The target was the IrrE N-terminal-like domain-containing protein from Lactobacillaceae: MFDEVTTTLFNYAYDHNISVMAKSKIPEDWIPIAIPSRRLIIINMNWYQPREIPLQIAHETAHVLNGGTDYAAYSRCDTNPEEAAANQKAVQILMNLFLDDWMDIEDFNPVNFMETYRIPDRYFNLVKNTALTILA

The starting design was a 65-residue minibinder: SDNTAVIRIKRDKEGMVRLEIIVRDKDGNVVTVEIARVTPEDLMDILNLALSLIGPLKSAEVIFE

This is the structural model for those sequences.
């Protein structure tokens, strides 16, 4: 059984015709992957930092939505343009799904949101700008 | 391996297929879940890919809903 955040992200993928395979009892450092040509993502639910899993789901989903290279290795770093685009899209997915749209922009705390979802610090301006768009 | 699978296949009113695969180990713990929305034409390819990624199964039950 998946928690509410994971379920929301898997439903988002499903609604975009993206197949989700969630694996457990595999090595805790097994890298999640996307196979955009098959519209499939494979998520390690045994990941050693479970708070990162939502961002990983959004990241792999983003690879499929962007139409990138099959079997690209997941990275939290912007190691190439495809990874940079996937990470940026992943942040936007998380914000569109989990930012409370009734919240006033003055009440939004970007640092707390980023800590909750383990979003790397370099996306601070993206988070702020995306929140302005959502909450305007 | 001692893993078992239940594969559920259902067509929706729009003609798409919902594929659900739940794989359990010998103790009943869920070790893999796949959920996909695919065309009927892609179903067998997606199922074959899923089974190759799941690995050996002791048994599999297929349920058409």
């Amino acid at each position: 059984m998946f928690d509410e955040v994971t379920t929301t992200l898997f439903n988002y993928a499903y609604d975009h015709n993206i197949s989700v395979m969630a694996k457990s009892k595999i090595p805790e450092d097994w890298i999640p992957i996307a196979i955009p040509s098959r519209r499939l993502i494979i998520i390690n639910m045994n990941w050693y930092q479970p708070r990162e899993i939502p961002l990983q789901i959004a990241h792999e989903t983003a690879h499929v939505l962007n139409g990138g290279t099959d079997y690209a290795a997941y990275s939290r770093c912007d190691t190439n343009p495809e990874e940079a685009a996937a990470n940026q899209k992943a942040v936007q997915i998380l914000m569109n799904l989990f930012l409370d749209d009734w919240m006033d922009i003055e009440d939004f705390n970007p640092v707390n949101f980023m800590e909750t979802y383990r979003i790397p610090d370099r996306y601070f301006n993206l988070v702020k700008n995306t929140a302005l768009t959502i909450l305007a | 391996s001692d893993n078992t699978a239940v594969i559920r296949i259902k067509r929706d009113k729009e003609g798409m297929v919902r594929l659900e695969i739940i794989v359990r180990d010998k103790d009943g713990n869920v070790v893999t879940v796949e959920i996909a929305r695919v065309t009927p034409e892609d179903l067998m390819d997606i199922l074959n890919l899923a089974l190759s990624l799941i690995g050996p199964l002791k048994s599999a039950e297929v349920i058409f809903e």

The site centred on the target strand from Ser19 to Lys23. The binder's third strand paired with it through backbone hydrogen bonds to target Val20, Ala22 and the adjoining Ser24. Binder side chains also reached target Phe2, Tyr14, Asn17 and Lys25, while the binder's helix lay against Met21, Arg38, Leu40 and Ile42. All structures, and all verdicts on binding, were computed rather than measured.

## Mutant 1: Val33→Tyr

Binder Val33, in the pairing strand, touched target Phe2 and made a backbone hydrogen bond with Ala22. With tyrosine there, predicted binding was greatly improved, and this mutant became the parent, the design on which further mutations were made. Tyr33 kept both contacts and added target Met1, so the benefit probably came from covering more of the target's hydrophobic N-terminus. Nearby, binder Thr32 gained a hydrogen bond to target Lys23, and binder Ile35 met Val20.

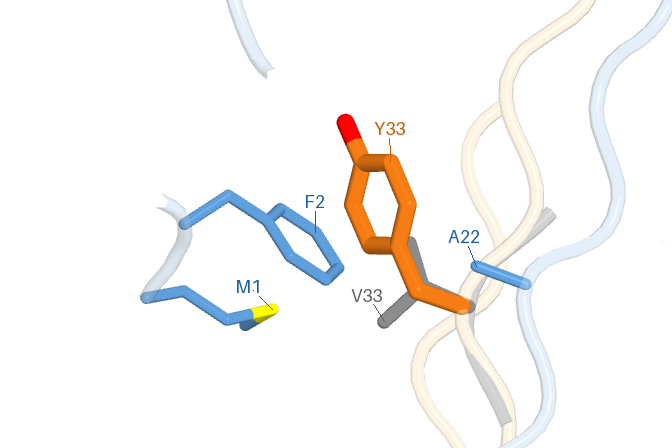
Val33→Tyr beside target Met1, Phe2 and Ala22, with the old side chain gray, the new one orange and target residues blue. Only one of the repeated predictions is pictured each time, with dashes for its possible hydrogen bonds; the text follows the consensus of the predictions, so the two can differ.

## Mutant 2: Asn29→Asp + Ala36→Ser

Binder Asn29, in a loop, had no consistent target contact, while Ala36 in the pairing strand rested on target Ser19. The mutant badly underperformed the parent in silico and was dropped. It could not be placed reliably on the target, so neither the added charge nor the added hydroxyl could be singled out.

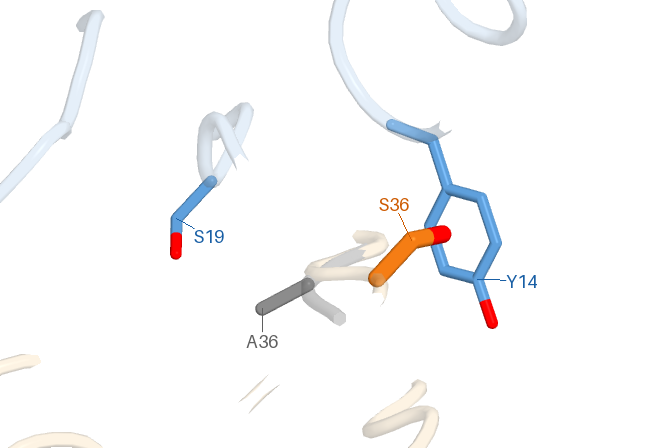
Ala36→Ser, laid onto the parent's pose, with target Tyr14 and Ser19.

## Mutant 3: Arg37→Gln

Binder Arg37 lay against target Tyr14 and hydrogen-bonded to Asn17. Glutamine was predicted to be highly damaging, and the parent stood. No dependable pose emerged, but the shorter, neutral side chain plausibly could not serve both the aromatic ring and the amide.

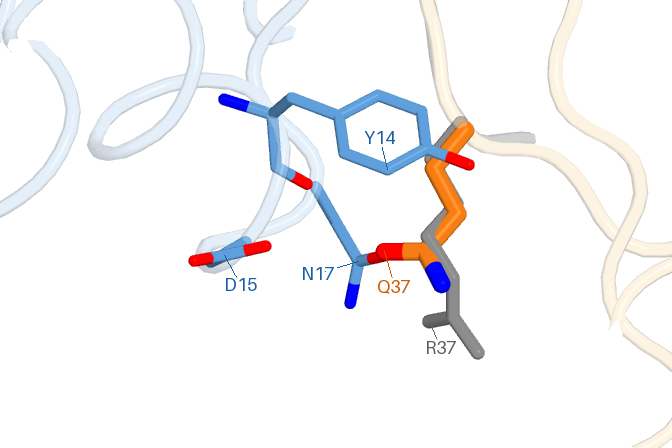
Arg37→Gln with target Tyr14, Asp15 and Asn17.

## Mutant 4: Thr32→Ile

Binder Thr32 touched target Met21 and hydrogen-bonded to Lys23. The isoleucine mutant far outperformed the parent in silico and replaced it. Ile32 gave up the hydrogen bond and nestled against both residues. In this parent, extra nonpolar surface apparently suited the methionine and the lysine's hydrocarbon stem better than a hydroxyl did.

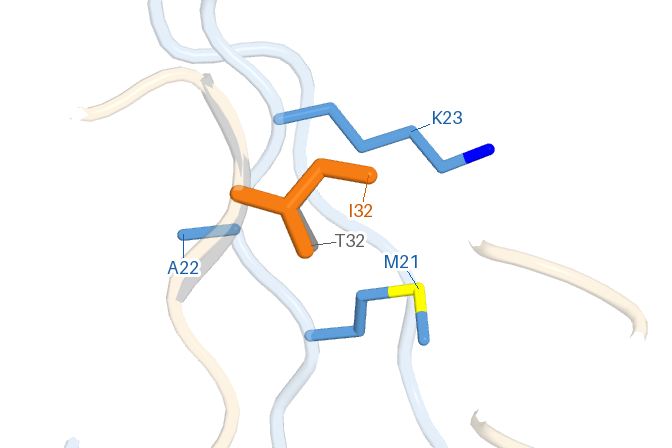
Thr32→Ile with target Met21, Ala22 and Lys23.

## Mutant 5: Arg18→Glu

From the binder's second strand, Arg18 leaned on target Tyr14. Reversing its charge sharply reduced predicted binding, and the mutation was discarded. The binding mode became uncertain. Arginine's flat, positive tip can stack on an aromatic ring, an interaction glutamate would probably have lost.

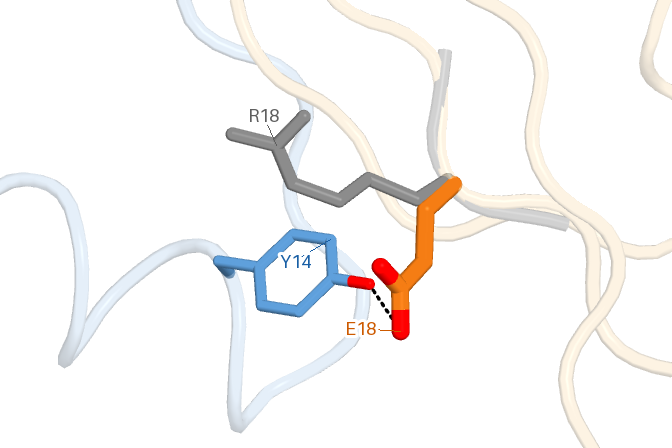
Arg18→Glu with target Tyr14.

## Mutant 6: Tyr33→Leu + Leu53→Met

Binder Tyr33 covered target Met1 and Phe2, while Leu53, in the helix, touched Met21 and made a backbone hydrogen bond to Lys23. The pair scored far below the parent and was not kept. No trustworthy pose was found. Leucine favors strands less than tyrosine or valine does, which may have mattered, but the two mutations were not separated.

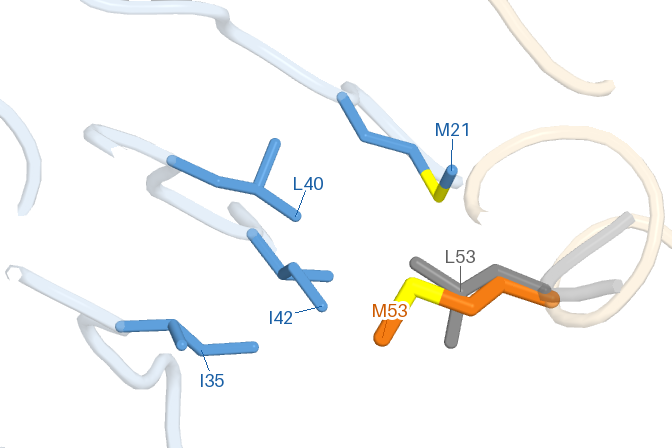
Leu53→Met with target Met21, Ile35, Leu40 and Ile42.

## Mutant 7: Val31→Ile + Glu34→Phe

Binder Val31 paired its backbone with target Ser24 and touched Lys25; Glu34 lay on Met21. Together the mutations were predicted to be advantageous, and both entered the parent. Ile31 repeated valine's contacts, whereas Phe34 spread across target Ser19, Val20 and Met21, and binder Ile54 also reached Met21. An aromatic ring plausibly suited this largely nonpolar patch better than a carboxylate, though neither mutation was tested alone.

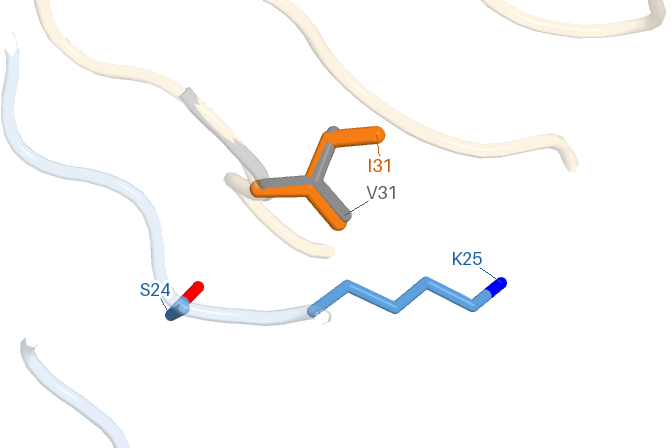
Val31→Ile with target Ser24 and Lys25.

## Mutant 8: Phe34→Ile

Binder Phe34 spanned target Ser19 to Met21. Predicted binding fell steeply with isoleucine, so phenylalanine stayed. Ile34 reached only Met21. Binder Ile32 and Ile54 lost their contacts with that residue, and Leu49 lost target Arg38. New contacts with target Met1 and Phe10 did not compensate. Hydrophobicity alone was evidently insufficient; the broad ring seemed to organize the packing around it.

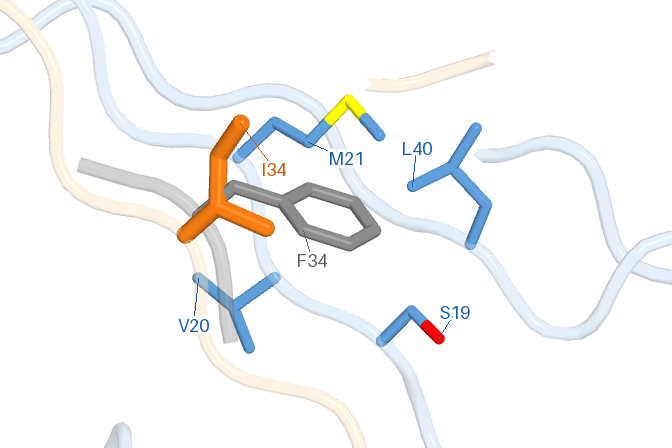
Phe34→Ile with target Ser19, Val20, Met21 and Leu40.

## Mutant 9: Asp45→Tyr

Binder Asp45, in the helix, only grazed target Arg38. Tyrosine left predicted binding essentially unchanged and was not adopted. It too merely brushed Arg38, while binder Leu49 lost contact with target Leu40. The position was probably too peripheral for either charge or bulk to count.

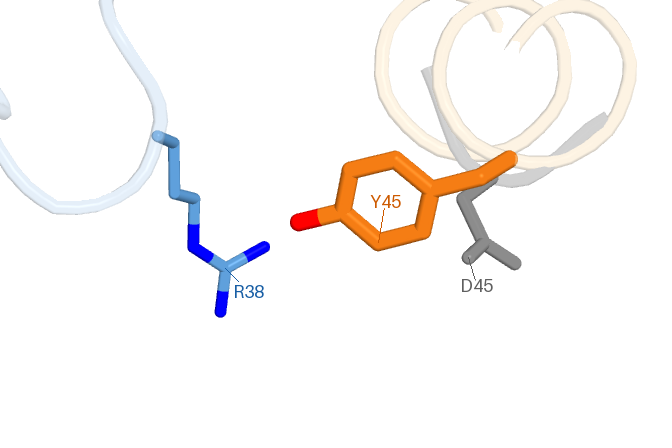
Asp45→Tyr with target Arg38.

## Mutant 10: Leu53→Glu

Binder Leu53 met target Met21 with its side chain and Lys23 with its backbone. Glutamate was predicted to be tolerated, without displacing the parent. Glu53 touched Met21 and Ile42 and formed a salt bridge with Lys23. The cost of putting a charge beside hydrophobic residues may have offset that pairing.

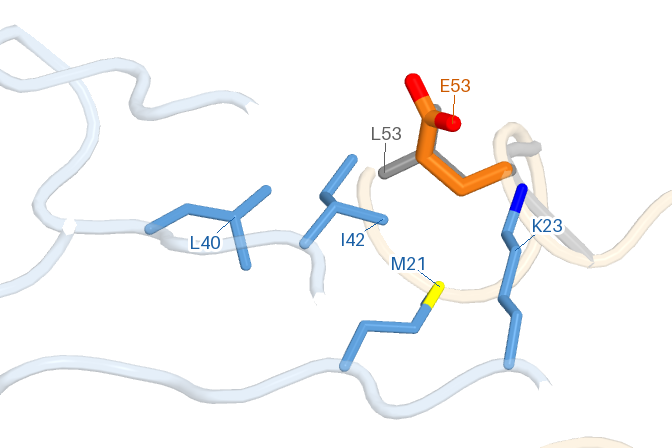
Leu53→Glu with target Met21, Lys23, Leu40 and Ile42.

## Mutant 11: Leu53→Tyr

The same binder leucine, beside target Met21 and Lys23, was next made aromatic. This mutant scored level with the parent, which was retained. Tyr53 kept the old contacts, added target Ile35, Leu40 and Ile42, and hydrogen-bonded to target Tyr71. These extra contacts did not explain the flat result.

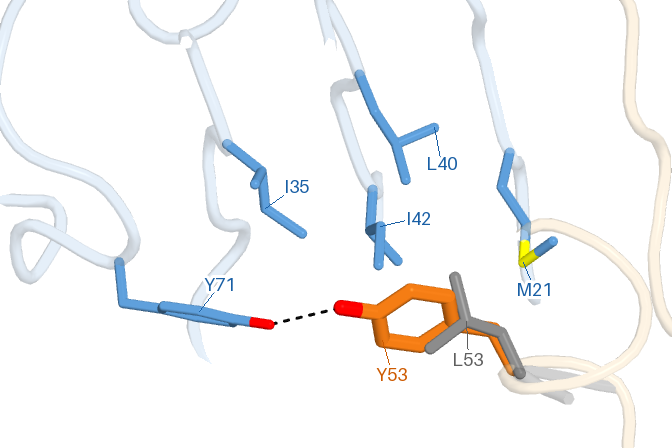
Leu53→Tyr with target Met21, Ile35, Leu40, Ile42 and Tyr71.

## Mutant 12: Ile31→Trp

Binder Ile31 paired with the backbone of target Ser24 and lay against Lys25. Tryptophan made little difference in silico, and isoleucine remained. The much larger side chain found no new partners, suggesting that this position contributed mainly through its backbone.

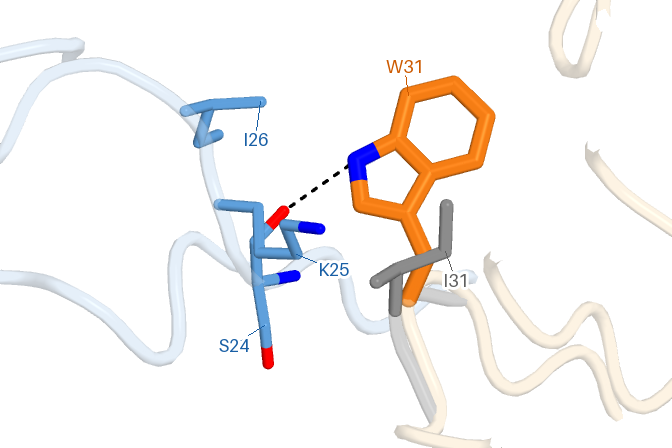
Ile31→Trp with target Ser24, Lys25 and Ile26.

## Mutant 13: Ile32→Thr

Binder Ile32 sat against target Met21 and Lys23. Restoring threonine was predicted to be neutral, and the parent kept isoleucine. Thr32 touched only Met21. The earlier large advantage of isoleucine thus seemed to depend on context, perhaps fading once Phe34 also covered Met21.

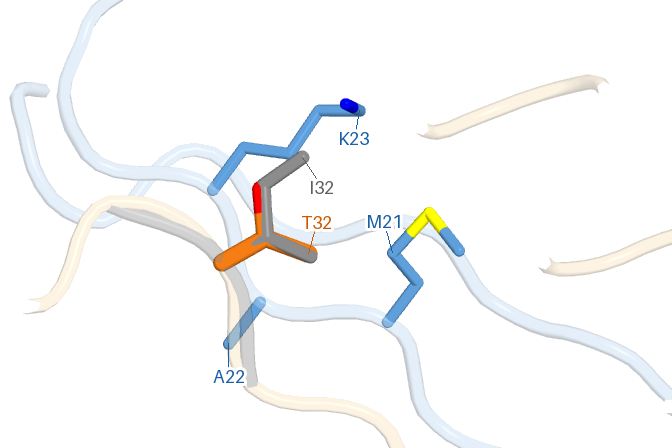
Ile32→Thr with target Met21, Ala22 and Lys23.

## Mutant 14: Asp25→Ala

Binder Asp25, in a loop, formed a salt bridge with target Lys25. Predicted binding held steady with alanine, and the parent stayed. Ala25 hardly reached the lysine, so the bridge probably contributed little, as is common for charge pairs exposed to water.

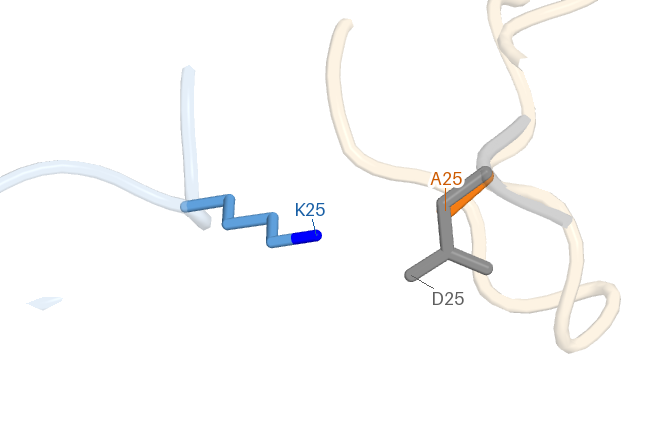
Asp25→Ala with target Lys25.

## Mutant 15: Tyr33→Ile

Binder Tyr33 covered target Met1 and Phe2 and paired with Ala22. The isoleucine mutant performed about as well as the parent in silico and was not carried forward. Ile33 preserved these contacts, although binder Ile35 lost target Val20 and Leu53 lost its hydrogen bond to Lys23. Reaching Met1 with a strand-favoring side chain appeared to matter more than aromaticity.

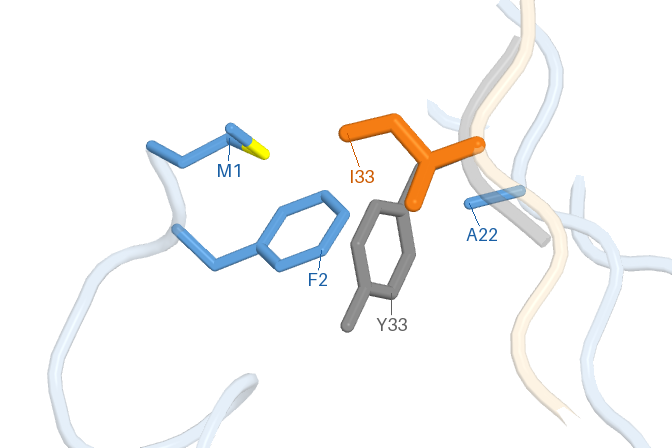
Tyr33→Ile with target Met1, Phe2 and Ala22.

## Mutant 16: Ile35→Leu

Binder Ile35 touched target Tyr14 and Val20 and paired with the latter's backbone. Leucine was predicted to be tolerated but offered no gain, so isoleucine stayed. Leu35 lost the packing on Val20, while binder Ile22 picked up target Met1. Keeping the Tyr14 contact and the backbone bond was apparently enough.

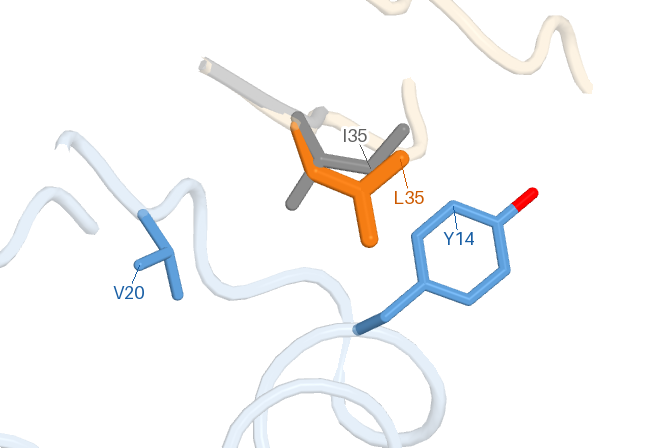
Ile35→Leu with target Tyr14 and Val20.

## The best design and the target's preferences

Mutant 7 was the best overall. It carried Val31→Ile + Thr32→Ile + Val33→Tyr + Glu34→Phe, had a confidently modelled interface and far outperformed the starting design in silico.

Its sequence was: SDNTAVIRIKRDKEGMVRLEIIVRDKDGNVIIYFIARVTPEDLMDILNLALSLIGPLKSAEVIFE

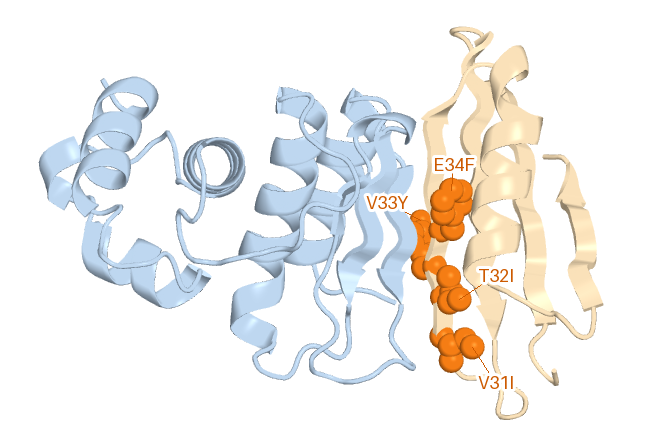
The final complex, with the target pale blue, the binder pale orange and the side chains that differ from the start as orange spheres.

The predictions favored a binder strand paired with target Val20, Ala22 and Ser24 and lined with nonpolar side chains. Binder position 34 did best with a broad aromatic ring over target Ser19 to Met21, and position 33 with tyrosine or isoleucine reaching Met1 and Phe2. Isoleucine at 32 helped before positions 31 and 34 changed, and either isoleucine or leucine served at 35. Arginines at binder positions 18 and 37, both against target Tyr14, were worth preserving.

The predictions argued against glutamate at 18, glutamine at 37 and isoleucine at 34, and against the pairs Asn29→Asp + Ala36→Ser and Tyr33→Leu + Leu53→Met. Binder positions 25, 31, 45 and 53 accepted quite different side chains, but added bulk or a new salt bridge there brought no predicted gain.